User: The target is a CheY-like response regulator from Alphaproteobacteria.

Target sequence: MDDTALAAQTVLIVEDDYYLAFDTADALRDAGAGILGPFPTEEKAMDAIRLGRPSAAVLDINLGNGPSFRLARLLKERGVPFLFLTGYDEEVIPSDLNDALRLQKPIAPREIVASLAWRRQGSA

Starting minibinder sequence: MDEREFRRYLAISRAALRAPGDPELKELFFEIMYKYYRDEISVEEAYEEVMRNPRLREVLEAAQ

Predicted structure:
């Protein structure tokens, strides 16, 4: 299951920490996922939903320009499951997005993989 | 980002992830991608840097 846990998934990654972003991409790829990104900002990632057709996403709440929820709302509108990576300080997540899974940093990439794989098992 | 830039960025990113077994090439891709991550260069500039280096270009083209 480990190298196919995310088979047929295309995962969008938005994270401004280059090393975390690419470590996460490596772990997801090793689990069988296609990678869309990683992108350092919401703005650079906004076309990814349209052009790349992600099936899931990993979104950092605390990107360098402050928290933004435009991409998360678009993913929700498109029925694309996603999770948030959060920092040490709790950010206020809008109530319309409050159902999204949150993983608090520091987080090992394997835990991100496990969270996405569990979500896949629970859905079609 | 338009569709051409999007495809170029993904090609570079995929090449950087797939440049195993050659640490010099991986480091060169890393340097280019890191400049993009810091907003120091555009996707087009990153692509031009890759294309100017025949070794990086070969990896990018082989990565699909």
């Amino acid at each position: 299951m480990d190298d196919t846990a995310l088979a047929a998934q295309t995962v969008l990654i938005v994270e401004d920490d280059y090393y975390l972003a690419f470590d996460t991409a490596d772990a997801l790829r090793d689990a069988g996922a296609g990678i869309l990104g990683p992108f350092p900002t919401e703005e650079k990632a906004m076309d990814a939903i349209r052009l790349g057709r992600p099936s899931a996403a990993v979104l950092d709440i605390n990107l360098g320009n402050g928290p933004s929820f435009r991409l998360a709302r678009l993913l929700k509108e498109r029925g694309v499951p996603f999770l948030f990576l959060t920092g040490y300080d709790e950010e206020v997540i809008p109530s319309d997005l409050n159902d999204a899974l949150r993983l608090q940093k520091p987080i090992a990439p394997r835990e991100i993989v496990a969270s996405l794989a569990w979500r896949r098992q629970g859905s079609a | 980002m338009d569709e051409r830039e999007f495809r170029r960025y993904l090609a570079i990113s995929r090449a950087a992830l797939r440049a195993p077994g050659d640490p010099e090439l991986k480091e060169l891709f890393f340097e280019i991608m890191y400049k993009y991550y810091r907003d120091e260069i555009s996707v087009e500039e990153a692509y031009e840097e890759v294309m100017r280096n025949p070794r990086l270009r070969e990896v990018l083209e082989a990565a699909q």

All complexes here are computer models, and the binding outcomes drawn from them are predicted rather than measured.

What happens with the binder mutation D2M?

Expert: D2 sits in a loop at the start of the binder and only grazes the target's L51. With methionine there, the modelled interface is essentially unchanged. M2 finds no lasting partner, which suggests that this side chain contributes little. The starting design remains the current lead.

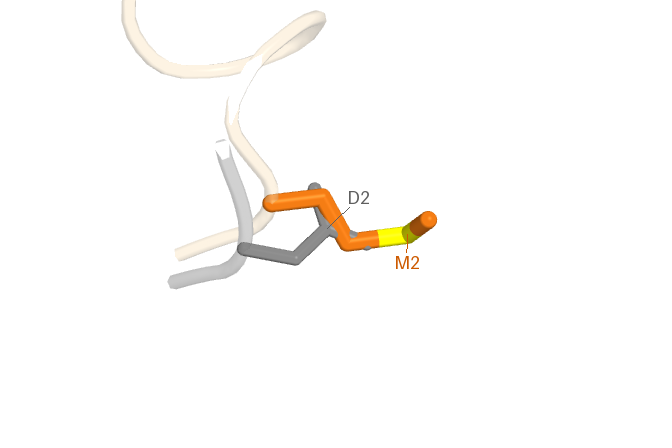
D2M is shown with the old side chain in gray and the new one in orange; target residues, blue in the close-ups, are too distant to appear here. Each close-up shows one of several predicted models, with close polar atoms joined by dashes; the text goes by what most predictions agree on, which may be fewer bonds.

User: What about L10Q?

Expert: L10, in the binder's first helix, rests against the target's L36. The modelled interface improves greatly. Glutamine keeps that packing and adds hydrogen bonds to the target backbone at I35 and G37. Elsewhere, binder M1 meets target F39, and binder L17 reaches target R29. The likely reason for the gain is that an amide can pair with exposed backbone groups along this strand and the adjoining loop, which leucine cannot do. L10Q is carried forward.

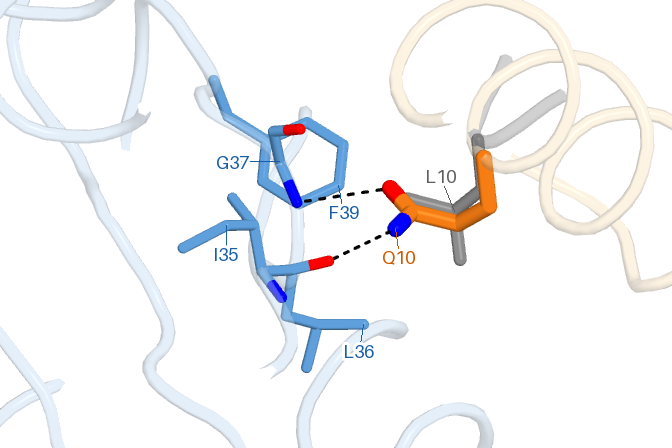
L10Q is shown beside target residues I35, L36, G37 and F39.

User: How does F6D fare?

Expert: F6, also in the first helix, lies against the target's L36, A48, L51 and G52. The modelled interface deteriorates sharply. No reliable pose emerges, so the aspartate's contacts cannot be described. A short, charged side chain is probably a poor substitute for a ring covering this largely nonpolar patch. F6 stays.

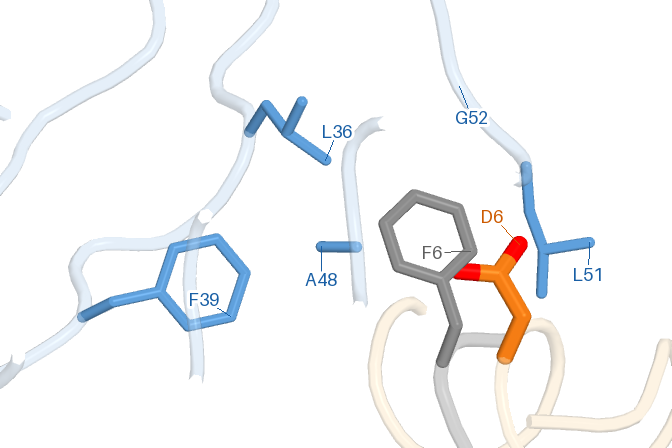
F6D is shown with target residues L36, F39, A48, L51 and G52.

User: What does Y36W do?

Expert: Y36, in the binder's second helix, leans on the target's K44. This step improves the modelled interface. Tryptophan still touches K44 and also reaches the target's P40, so its broader ring plausibly covers more nonpolar surface. The current lead becomes L10Q+Y36W.

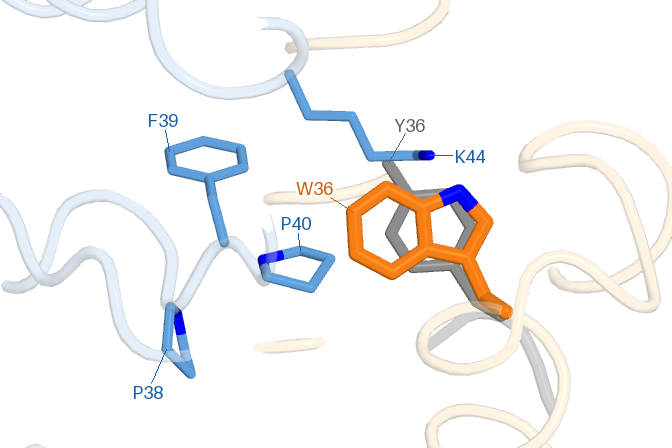
Y36W appears with target residues P38, F39, P40 and K44.

User: And Y37G, next door?

Expert: The binder's Y37 hydrogen-bonds to the target backbone at E15 and F39, and touches target D16, Y18, P38, F39 and P40. Without the ring, the modelled interface deteriorates. The glycine only skims target P40 and K44. Contacts shift elsewhere too: binder L17 loses a backbone hydrogen bond to target R29, and binder R18 comes near that residue's like charge. Losing the tyrosine's contacts probably accounts for much of the cost in this design. The current lead keeps Y37.

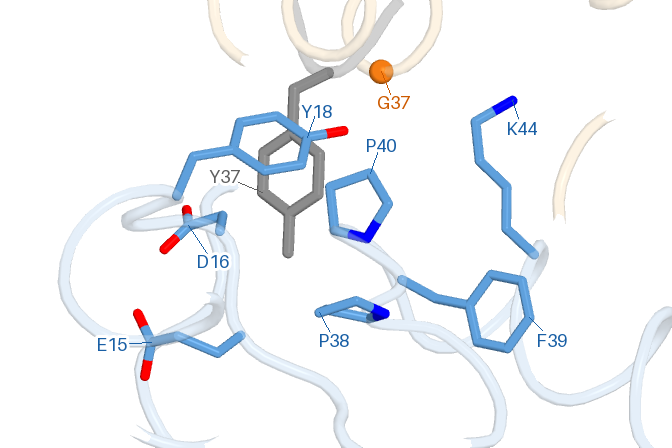
Y37G is shown among target residues E15, D16, Y18, P38, F39, P40 and K44.

User: What comes of F30Y?

Expert: F30, in the second helix, contacts the target's Y18. The modelled interface holds about level. Tyrosine keeps that contact and adds a backbone hydrogen bond to Y18, packing against target F22 and a hydrogen bond to target D26. Binder R18 again approaches target R29, which might offset these additions, but the contacts do not clearly explain the tie. The mutation is not kept.

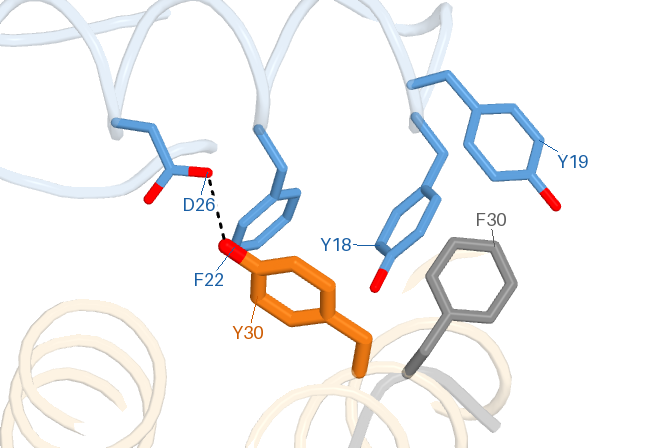
F30Y is drawn with target residues Y18, Y19, F22 and D26.

User: How about P20M?

Expert: P20, at the end of the first helix, makes only glancing contact with the target's R29. Here the modelled interface improves. Methionine settles against F22 and D23 on the target's helix, and binder K26 picks up target Y19, although binder Y34 and Y37 lose their packing on target Y18 and F39, respectively. A longer, flexible side chain seems to reach surface that proline cannot. The current lead is now L10Q+P20M+Y36W.

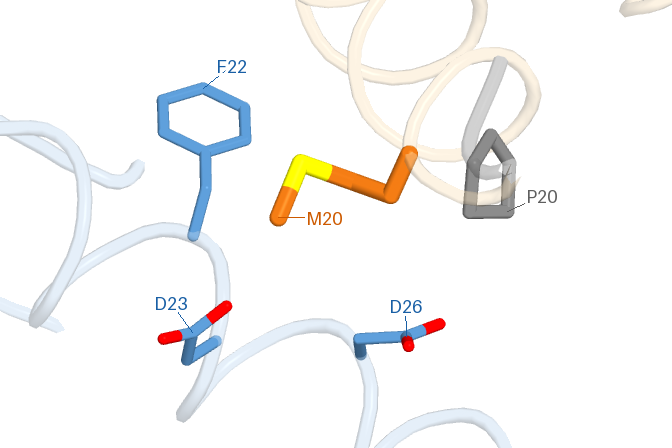
P20M is shown near target residues F22, D23 and D26, with the old binder superimposed on the new pose.

User: What is the effect of Q10T?

Expert: Q10 hydrogen-bonds to the target backbone at I35 and G37 while resting on L36 between them. With threonine, the modelled interface deteriorates. T10 holds no stable contact, though binder S13 now touches target F22. Threonine is polar but probably too short to reach the target backbone. Q10 is retained.

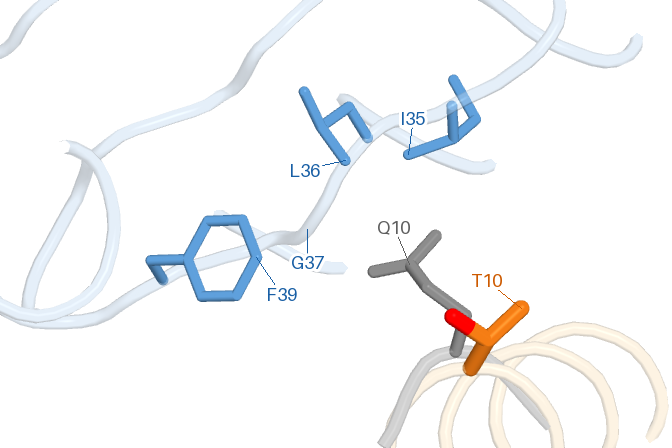
Q10T appears beside target residues I35, L36, G37 and F39.

User: What does F30Y do in the current lead?

Expert: F30 now touches the target's Y18 and Y19. The modelled interface shows no real change. Tyrosine touches the same residues, and binder Y37 gains contact with target F22. The ring appears to do the work, with the hydroxyl adding little, so F30 stays.

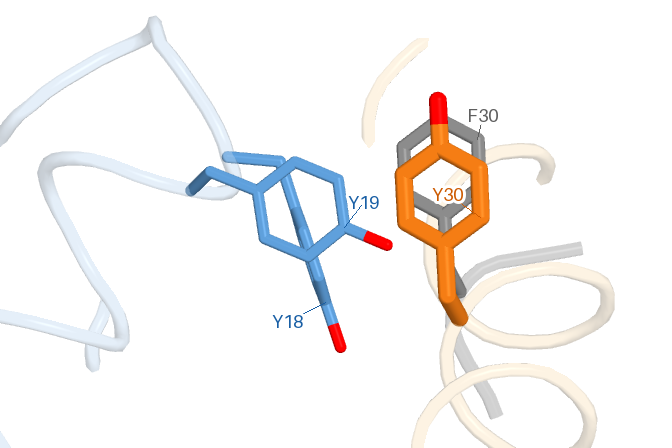
F30Y is shown against target residues Y18 and Y19.

User: And Y37G in the current lead?

Expert: The binder's Y37 now lies against target D16, Y18 and P40, without its earlier hydrogen bonds. The modelled interface improves on its removal. Glycine merely brushes target Y18, P40 and K44, but binder M1 gains packing on target A48 and a backbone hydrogen bond to target R50, while binder F30 reaches target F22. Binder Y9 loses its packing on target P38.

Only P20M separates this background from the one in which the same mutation hurts. It may shift the pose so that the tyrosine contributes less, and removing its bulk lets other residues sit better. The current lead becomes L10Q+P20M+Y36W+Y37G.

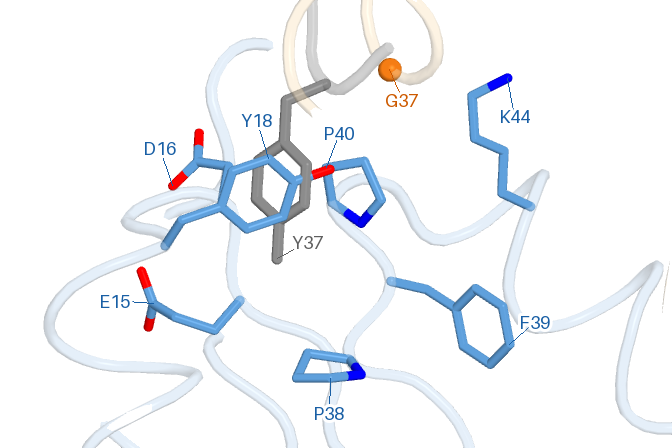
Y37G is drawn with target residues E15, D16, Y18, P38, F39, P40 and K44.

User: What happens with M1E?

Expert: M1, in the binder's opening loop, makes backbone hydrogen bonds to the target's D47 and R50 and touches its A48. The modelled interface deteriorates at this step. Glutamate keeps no persistent contact. Methionine's nonpolar side chain may help hold the terminus in place, whereas a negative charge could be unwelcome near target D47. M1 stays.

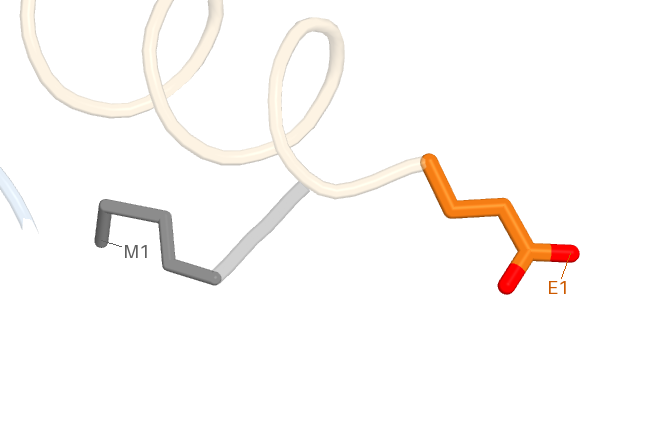
M1E is shown with the old binder overlaid on the new pose and no target residue near enough to draw.

User: How does the binder's G37S turn out?

Expert: This glycine in the second helix has only faint contact with target Y18, P40 and K44. Serine leaves the modelled interface about where it is. It packs against target Y18 and P40, but binder W36 loses its contact with target F39 and its backbone hydrogen bond to target K44. The gains and losses plausibly cancel, and the current lead keeps glycine.

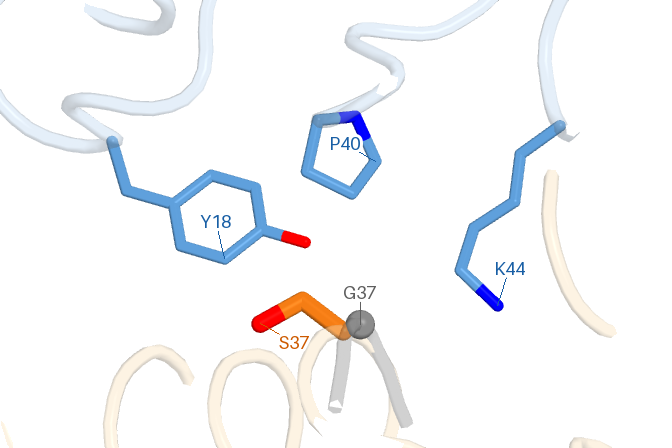
Binder G37S appears with target residues Y18, P40 and K44.

User: What about F30D?

Expert: F30 sits against the target's aromatic cluster of Y18, Y19 and F22. Aspartate makes the modelled interface deteriorate. It scarcely reaches Y18 and F22, and new contacts from binder M20 to target D26 and binder K26 to target F22 do not compensate. Since tyrosine is tolerated here, the cluster seems to prefer a ring to a small charged group. F30 is kept.

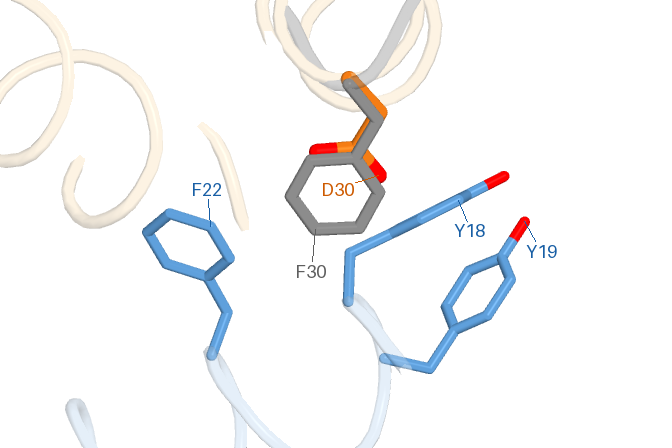
F30D is shown beside target residues Y18, Y19 and F22.

User: What does Q10F do?

Expert: Q10 still bridges the target backbone at I35 and G37 and touches target L36. The modelled interface deteriorates severely. Phenylalanine makes only marginal contact with target I35. It cannot supply the amide's hydrogen bonds, and its rigid ring probably fits poorly. Together with leucine and threonine, it suggests that this position needs both reach and polarity. Q10 stays.

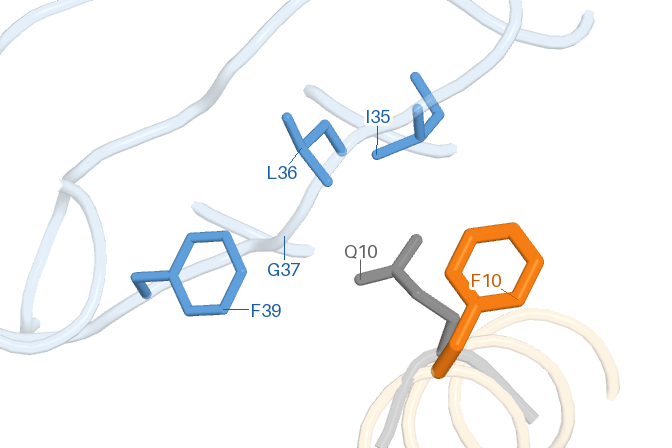
Q10F is drawn with target residues I35, L36, G37 and F39.

User: How does D39R fare?

Expert: The binder's D39, in the loop after the second helix, forms a salt bridge with target K44. When the charge is reversed, the modelled interface deteriorates. Arginine finds its own salt bridge with target E43 but puts a positive charge near K44. Binder W36 also loses its packing on target F39 and its hydrogen bond to K44, and binder M1 loses its bond to target R50. Repulsion and these losses likely outweigh the new pairing, so D39 remains.

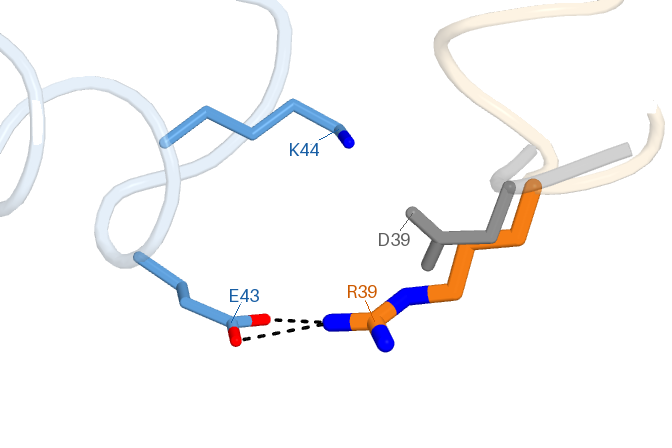
D39R is shown with target residues E43 and K44.

User: And M33R?

Expert: M33, in the second helix, lies against the target's Y18 and F22 and makes a backbone hydrogen bond to Y18. The modelled interface deteriorates with arginine. It preserves those contacts and adds a hydrogen bond to the backbone of target P38, so the contacts do not explain the result. One possibility is the cost of partly burying a charge. The mutation is dropped.

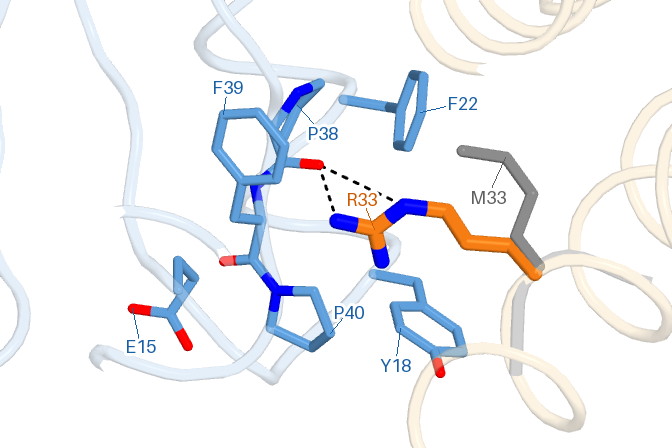
M33R appears among target residues E15, Y18, F22, P38, F39 and P40.

User: Which design ranks highest overall, and what does this target want from a binder?

Expert: The best is L10Q+P20M+Y36W+Y37G, whose modelled interface is confidently predicted and greatly improved over the start.

Its sequence is: MDEREFRRYQAISRAALRAMGDPELKELFFEIMYKWGRDEISVEEAYEEVMRNPRLREVLEAAQ

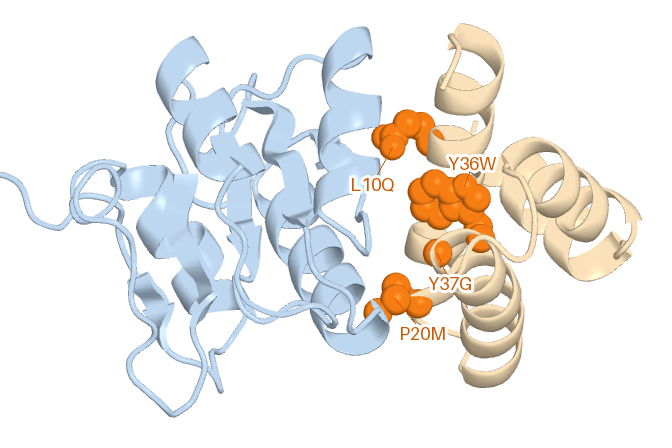
The whole final complex is shown with the target in pale blue, the binder in pale orange and the side chains that differ from the start as orange spheres.

On the binder's first helix, the predictions most strongly favor glutamine at position 10, pairing with the target backbone at I35 and G37, and a nonpolar ring at position 6, covering target L36, A48 and L51. They also favor methionine at position 20, against target F22 and D23. Binder Y9 and S13 add hydrogen bonds to the target backbone, and binder A16 and L17 pack against target F22, though no step tests them.

On the second helix, the predictions favor phenylalanine or tyrosine at position 30 and methionine at 33, facing the aromatic cluster around target Y18, with tryptophan at 36 over target F39, P40 and K44. Glycine or serine suits binder position 37 when M20 is present, whereas tyrosine beats glycine alongside P20. In the binder's loops, they favor M1 near target A48 and an acidic residue at 39 opposite target K44.

The predictions disfavor aspartate at binder positions 6 and 30, glutamate at 1, arginine at 33 and 39, and short or nonpolar replacements for Q10.